# A minibinder against a gammaproteobacterial toxin

The surface covered by the binder brought together a stretch near the target's N-terminus, the edge of a strand and a helix near its C-terminus. The target was the toxin of an addiction system from Gammaproteobacteria, or possibly one domain of it. Every structure and binding effect here was computed, not measured.

Target sequence: MSNLSALVGAVLFAWLPEDEHPHQPGPKYRPVLVIDADPEGKRVCLAYGTSQRVDQNGKGEITFRKDEINGLTKDTKFCLGKTKWVPVAPEYLSKTKTAGGLTVLGMTPRNRTDDLVDRLEEVADL

Starting binder, 85 residues: NFLSSMSDDELRDYAQALIKEMRELAKKVDDEEDKEELEEFIREVEEIAENLEDGSHSVRLRFKFIVPHILILIAELKEELEEAQ

Predicted complex (target, then binder):
């Protein structure tokens, strides 16, 4: 992944770590939003996604409808304060965990960028 | 972090390089919608570059999320131009 920065703003699937075990792949392959990249460290920062309670948006939460992102099959809410840095490696990012590439669903729409920035600033900075 | 390790001068240089590349590409593409999309991004990046002098976190964050769209567009249009030749 020589240009990890191009993934910022992408929705993909990942074995997102749980808070209890933050340094290993999580138990569910779920939608996540890439909110940052570290090309030198070969890592990306992933925000938790859910198709539940998509109409109930709290601080730092943003919902994309399925018709806003090409590969999204369900309306999905991203909790921008619920993030993990993960290595760009098959065990985190591949459906099989052993080989293969990313499952990129699509990019967040350009016309949603200001909203996304506002929501990120609500949980920014820690 | 993407872009966060760059100084304001480095970010401004990066923004100007993107603008230059988009302007050169706009001269080569035939499709008016593609030209308009490139010009719109040029205007957005010009505005970002003008506002970097304050070191605004919001401006850097906006740039971070816009750059991938620009890179994808550039790559797609370059591929189309290569196929047309």
């Amino acid at each position: 992944m020589s240009n990890l920065s191009a993934l910022v703003g992408a929705v993909l699937f990942a074995w997102l770590p749980e808070d209890e075990h933050p340094h290993q792949p999580g138990p569910k392959y779920r939608p996540v939003l890439v909110i940052d990249a570290d090309p030198e460290g070969k890592r990306v920062c992933l925000a938790y996604g859910t198709s539940q309670r998509v109409d109930q948006n709290g601080k730092g939460e943003i919902t994309f409808r399925k018709d806003e992102i090409n590969g999204l099959t369900k309306d999905t809410k991203f909790c921008l304060g619920k993030t993990k840095w993960v290595p760009v490696a098959p065990e985190y990012l591949s459906k099989t965990k052993t080989a293969g590439g990313l499952t990129v669903l699509g990019m967040t729409p350009r016309n949603r960028t200001d909203d996304l920035v506002d929501r990120l600033e609500e949980v920014a900075d820690l | 972090n993407f872009l966060s390790s760059m100084s304001d001068d480095e970010l401004r240089d990066y923004a100007q390089a993107l603008i230059k590349e988009m302007r050169e590409l706009a001269k080569k593409v035939d499709d008016e919608e593609d030209k308009e999309e490139l010009e719109e991004f040029i205007r957005e990046v010009e505005e970002i570059a003008e506002n970097l002098e304050d070191g605004s976190h919001s401006v850097r964050l906006r740039f971070k999320f816009i750059v991938p769209h620009i890179l994808i567009l550039i790559a797609e249009l370059k591929e189309e131009l290569e196929e047309a030749q």

Each trial made substitutions in the binder's parent sequence, meaning the best design up to that point.

## 1. R62→L, P68→R, I72→V

With R62→L, P68→R and I72→V, predicted binding was judged far worse than the parent's. In the binder's third helix, R62 had formed a salt bridge with target D114, P68 had rested on target A6 and V8, and I72 on M107. Arginine may have been too large for position 68, but the variant could not be placed reliably, leaving the cause open.

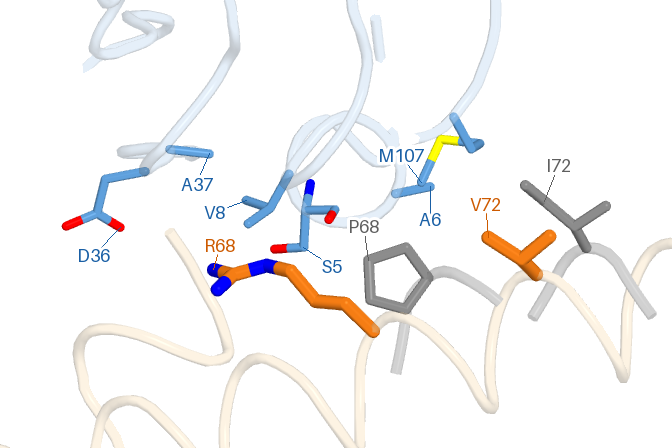
P68→R and I72→V, overlaid on the parent's pose near target A6, V8 and M107, with old side chains gray, new ones orange and target residues blue. The close-ups each come from a single predicted structure, whose polar contacts are dashed; the description keeps to bonds found in a majority of the models.

## 2. F2→Y, E40→A

After F2→Y and E40→A, the binder was predicted to grip about as tightly as its parent. In the N-terminal loop, F2 had touched target S5 and V8 and made backbone hydrogen bonds with D36 and A37; tyrosine lay against P39 instead. Alanine gave up the second helix's salt bridge from position 40 to target R110, which binder E44 perhaps made dispensable by pairing with the same arginine.

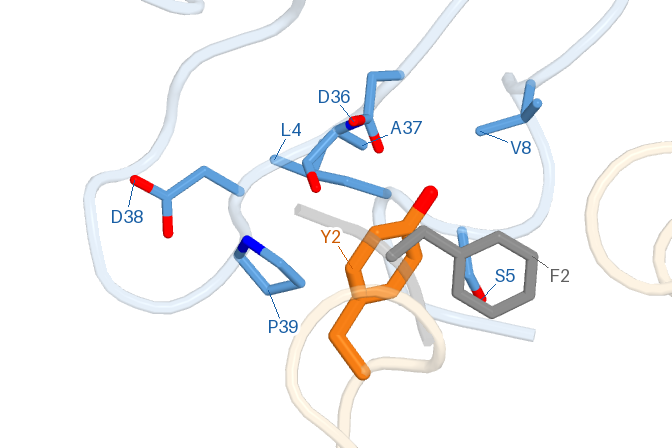
F2→Y near target S5, V8 and P39, with the old binder overlaid on the new pose.

## 3. F2→H, I66→Q

With F2→H and I66→Q, binding was expected to stay level. Histidine only grazed target A37 and P39, and glutamine lost isoleucine's faint contact with target T113. A new hydrogen bond from binder S4 to target D36 may have compensated.

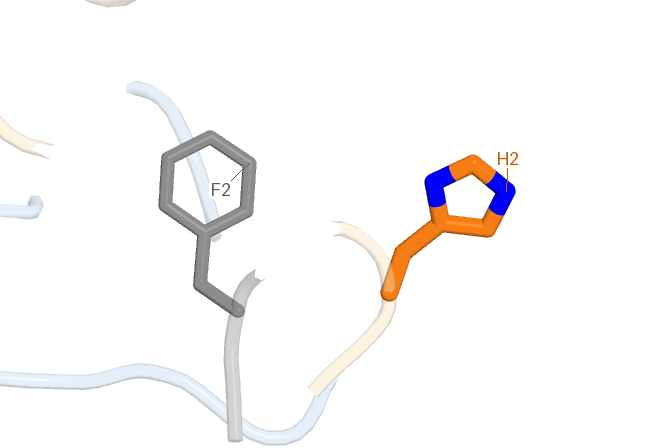
F2→H, with the old binder overlaid on the new pose and no target residue near enough to draw.

## 4. S58→K, F65→M

When S58→K and F65→M were introduced, modelled binding held steady. Lysine reached further than serine, lying along target V117 and E121 and pairing with D118. F65 had filled a greasy patch of target V8, G9, I35, L116 and L120, whereas methionine touched V8, V117 and L120. A gain and a loss may have cancelled.

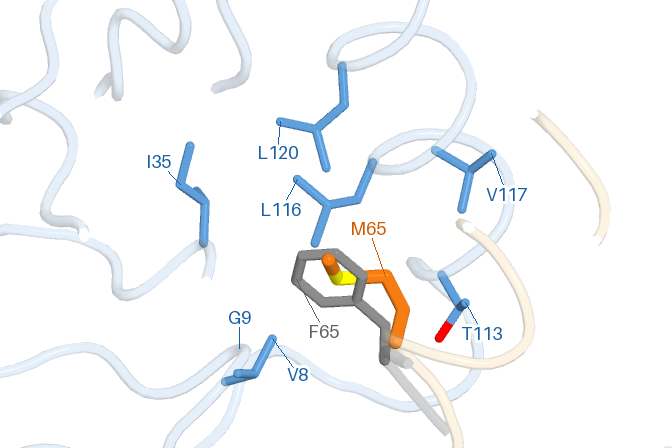
F65→M among target V8, L116, V117 and L120.

## 5. K64→A, P68→G

The K64→A, P68→G variant was judged equivalent in predicted binding. It lost the salt bridge from K64 to target D36, and both small residues barely reached the target. Binder L71, however, settled against target A6, possibly making up the difference.

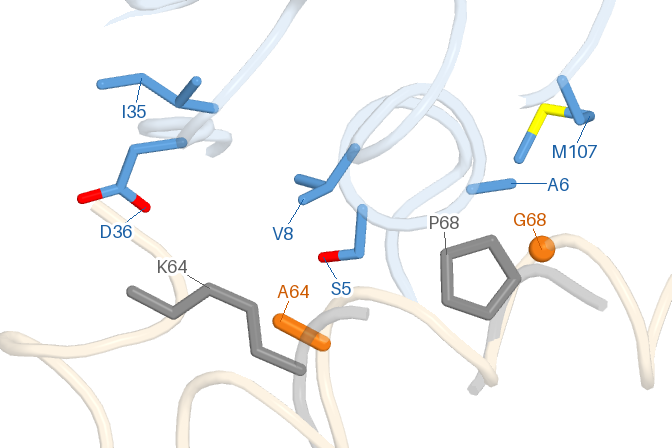
P68→G and K64→A near target A6, V8 and D36.

## 6. E37→Q

After E37→Q, the predicted grip was about the same as the parent's. Neither residue at this second-helix position kept a lasting contact with the target, so its charge apparently mattered little.

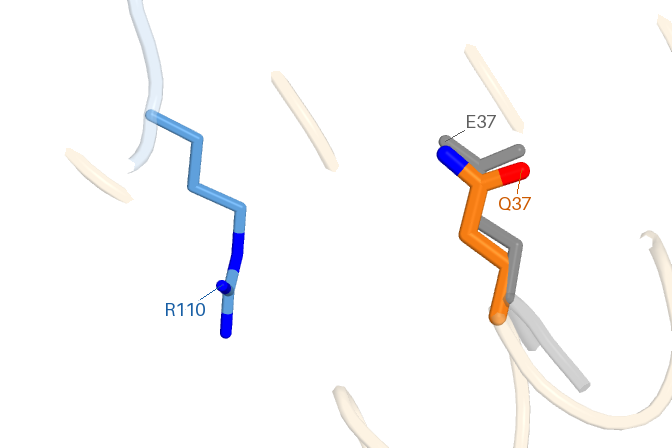
E37→Q, shown with target R110.

## 7. N1→Q, E37→L, L61→F

With N1→Q, E37→L and L61→F, binding was expected to remain about level. Phenylalanine kept leucine's contacts with target V117 and L120 and added A124. Glutamine left target D36, where N1 had rested, and L37 stayed clear of the target. Binder F2 traded contacts with target S5 and A37 for D38 and W85.

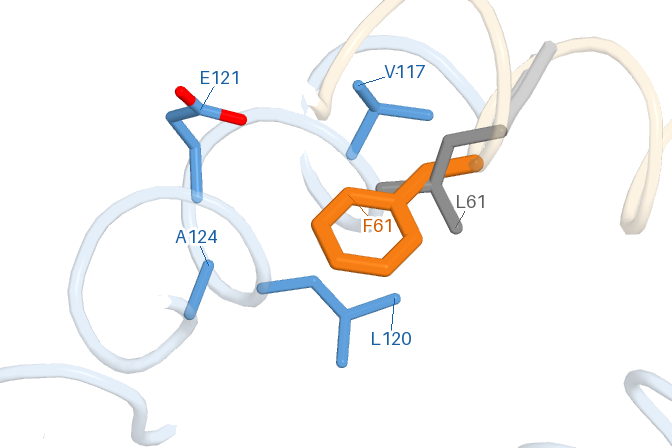
L61→F against target V117, L120 and A124.

## 8. E40→L, F41→L, H57→Q

When E40→L, F41→L and H57→Q went in, computed binding hardly moved. The salt bridge from position 40 to target R110 disappeared, while L41 leaned on that arginine as phenylalanine had. Position 57 only brushed the target before and after.

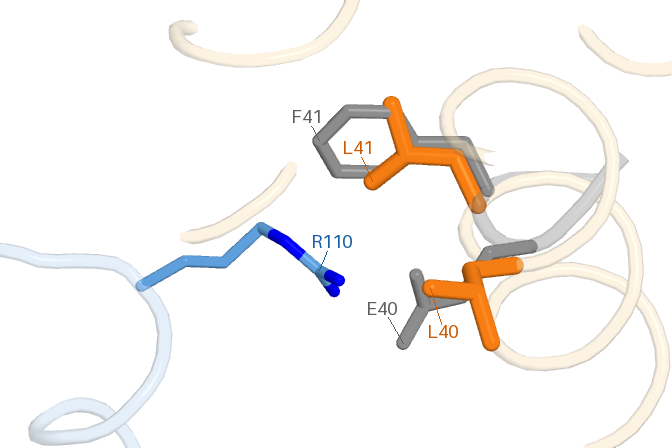
E40→L and F41→L beside target R110.

## 9. K64→Y

The K64→Y variant was judged worse in predicted binding. Lysine had lain against target V8 and paired with D36; tyrosine merely skimmed V8, and binder F2 lost contacts too. Since alanine had been tolerated alongside P68→G, the lost charge was probably not the whole explanation, and the ring may have fitted poorly.

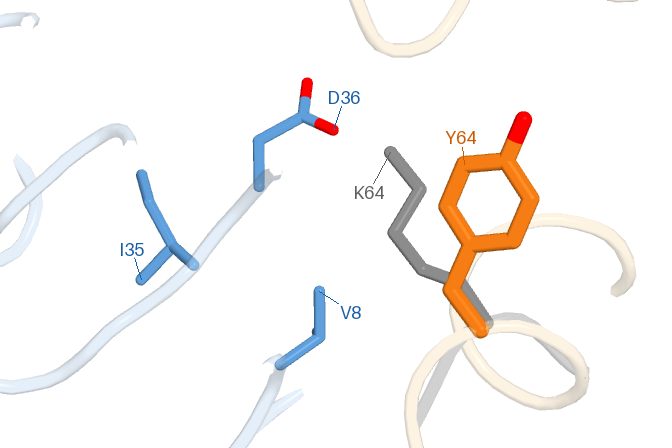
K64→Y near target V8, I35 and D36.

## 10. N1→P

After N1→P, the binder was predicted to grip more tightly, and this variant became the parent sequence. Asparagine had rested on target D36, whereas proline made a backbone hydrogen bond with target S5. Binder F2 moved off S5 and onto target D38, P39 and W85. Proline's rigidity may have helped seat the loop.

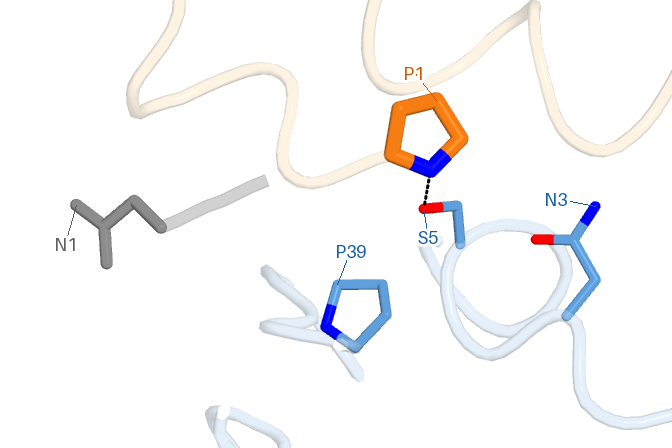
N1→P near target N3, S5 and P39, with the old binder overlaid on the new pose.

## 11. F2→W, R62→H, I72→Y

With F2→W, R62→H and I72→Y, binding was expected to decrease. Tryptophan left target D38, P39 and W85 for S5, and the hydrogen bonds from binder P1 and S4 vanished. Histidine reduced the salt bridge with target D114 to a hydrogen bond. Tyrosine kept target M107 and bonded to the backbone of A6. Either the displaced loop or the lost charge pair could have been responsible.

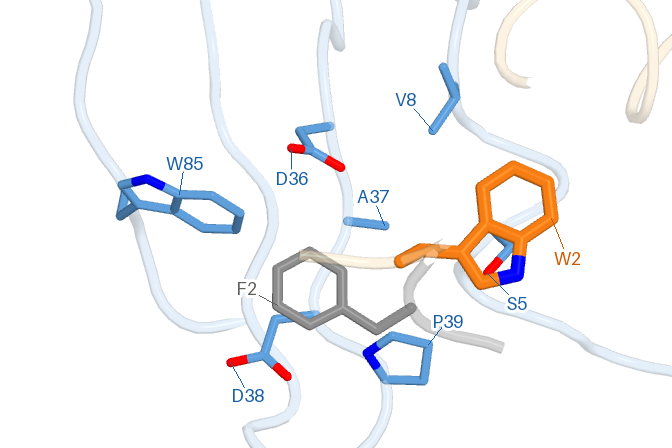
F2→W near target S5, A37 and W85.

## 12. E37→L, S58→A, P68→S

When E37→L, S58→A and P68→S were introduced, modelled binding improved, and all three were carried forward. Serine kept proline's contacts with target A6 and V8 and added a hydrogen bond to the V8 backbone, which proline could not donate. Alanine nestled against target E121, leucine grazed R110, and binder L71 gained target S5 and A6. The new hydrogen bond was a plausible contributor, though untested alone.

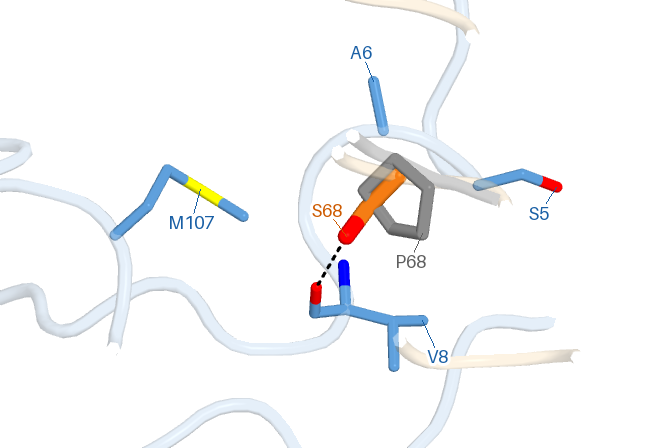
P68→S against target A6 and V8.

## 13. L61→F, H69→Q

The L61→F, H69→Q variant was judged better in predicted binding and became the parent sequence. Phenylalanine extended leucine's coverage of target V117, L120 and E121 to A124. Glutamine stayed against target R110 but exchanged histidine's hydrogen bond to the T108 backbone for one to T113. L61→F had brought no clear gain in trial 7, so the benefit may have come from glutamine or depended on the surrounding substitutions.

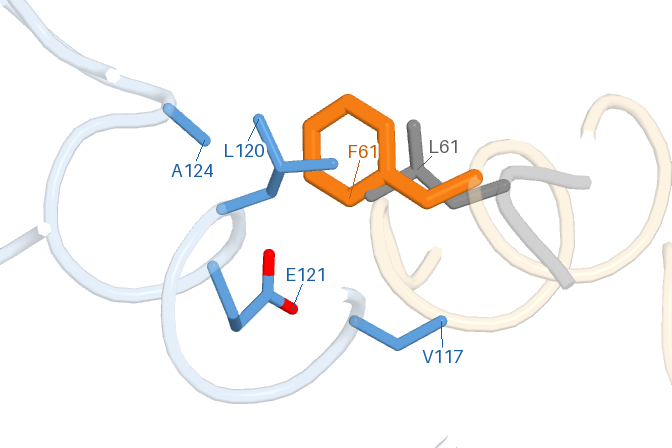
L61→F along target V117, L120, E121 and A124.

## 14. E40→K, K64→M, S68→G

After E40→K, K64→M and S68→G, the predicted grip was far looser, and no trustworthy pose emerged. The substitutions removed groups that had formed salt bridges with target R110 and D36 and bonded to the backbone of A6 and V8. Lysine might also have repelled R110, but the effects could not be separated.

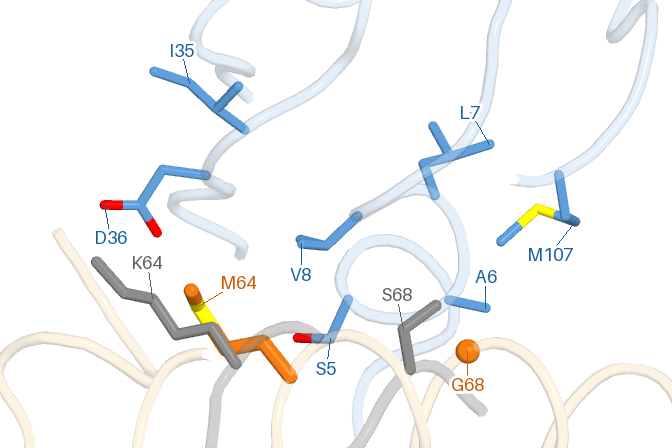
S68→G and K64→M near target A6, V8 and D36.

## 15. E10→Q, Y14→V, K78→R

With E10→Q, Y14→V and K78→R, binding was expected to fall steeply. None of these positions, in the first and third helices, touched the target consistently before or after. Binder F2 lost target A37 and binder S4 lost D36, but the contacts did not explain so large a drop.

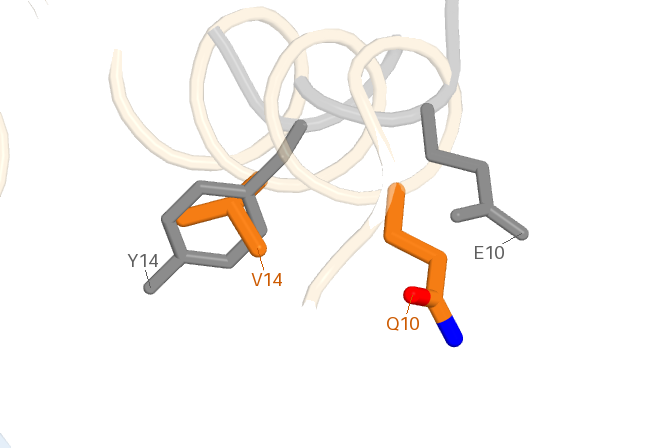
Y14→V and E10→Q, with no target residue near enough to draw.

## 16. K64→V

When K64→V was introduced, computed binding declined sharply. Valine touched target V8 but abandoned lysine's salt bridge with D36, and binder F65 lost target T113. Beyond the missing charge, valine's branching, which suits helices poorly, may have cost something that alanine had not.

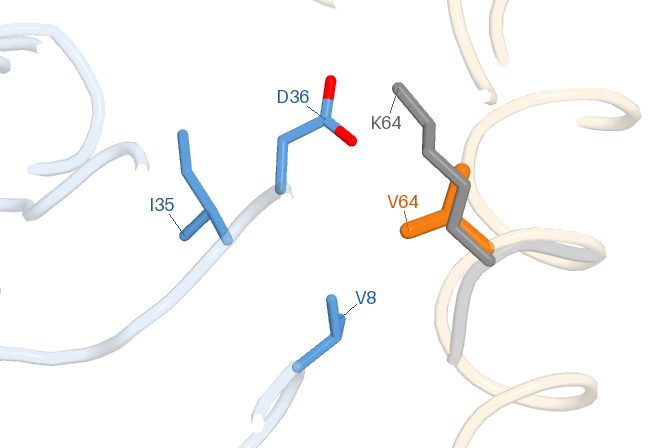
K64→V near target V8, I35 and D36.

## 17. S4→I, F65→L, S68→A

The S4→I, F65→L, S68→A variant was judged far worse in predicted binding. Isoleucine lost serine's hydrogen bond to target D36, and alanine lost those to the backbone of A6 and V8. Leucine kept target V8 and L116 but no longer reached G9, T113 or L120. Both polar anchoring and hydrophobic coverage had thinned, and either could have mattered.

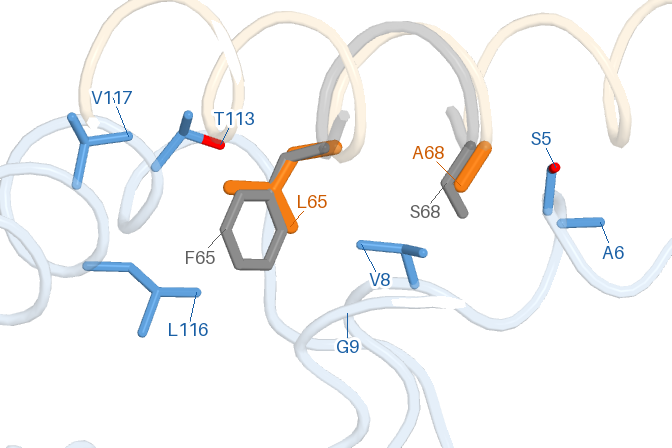
F65→L and S68→A near target A6, V8 and L116.

## The design and what the target wanted

The best design came from trial 13 and carried N1→P, E37→L, S58→A, L61→F, P68→S and H69→Q. It was predicted to bind far better than the starting binder, with a confidently modelled interface.

Final sequence: PFLSSMSDDELRDYAQALIKEMRELAKKVDDEEDKELLEEFIREVEEIAENLEDGSHAVRFRFKFIVSQILILIAELKEELEEAQ

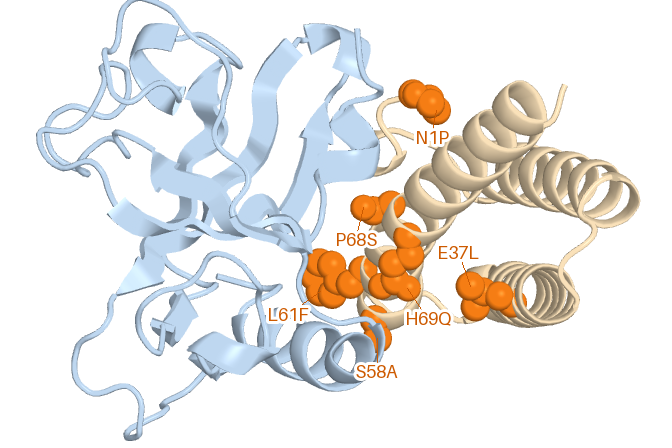
The final complex, with the target pale blue, the binder pale orange and side chains differing from the start as orange spheres.

The predictions favored a third helix with large hydrophobic residues at 61 and 65, covering target V8, L116, V117, L120 and A124. Beside them, they favored a small hydrogen-bond donor at 68 for the backbone of target A6 and V8, glutamine at 69 for T113, and aliphatic residues at 71 and 72 for A6 and M107. Much of this evidence came from combined substitutions.

Around that patch, the favored design matched charges: binder K64 with target D36, R62 with D114, and E40 and E44 with R110, although E40 tolerated neutral replacements. In the loop, it had proline at 1, phenylalanine at 2 against target W85, and serine at 4 bonded to D36.

The clearest things to avoid were tyrosine and valine at 64, each of which lowered predicted binding on its own. Arginine at 68, lysine at 40, tryptophan at 2, leucine at 65 and losing R62 were suspect only as parts of combinations. Even substitutions away from the interface could carry a large predicted cost.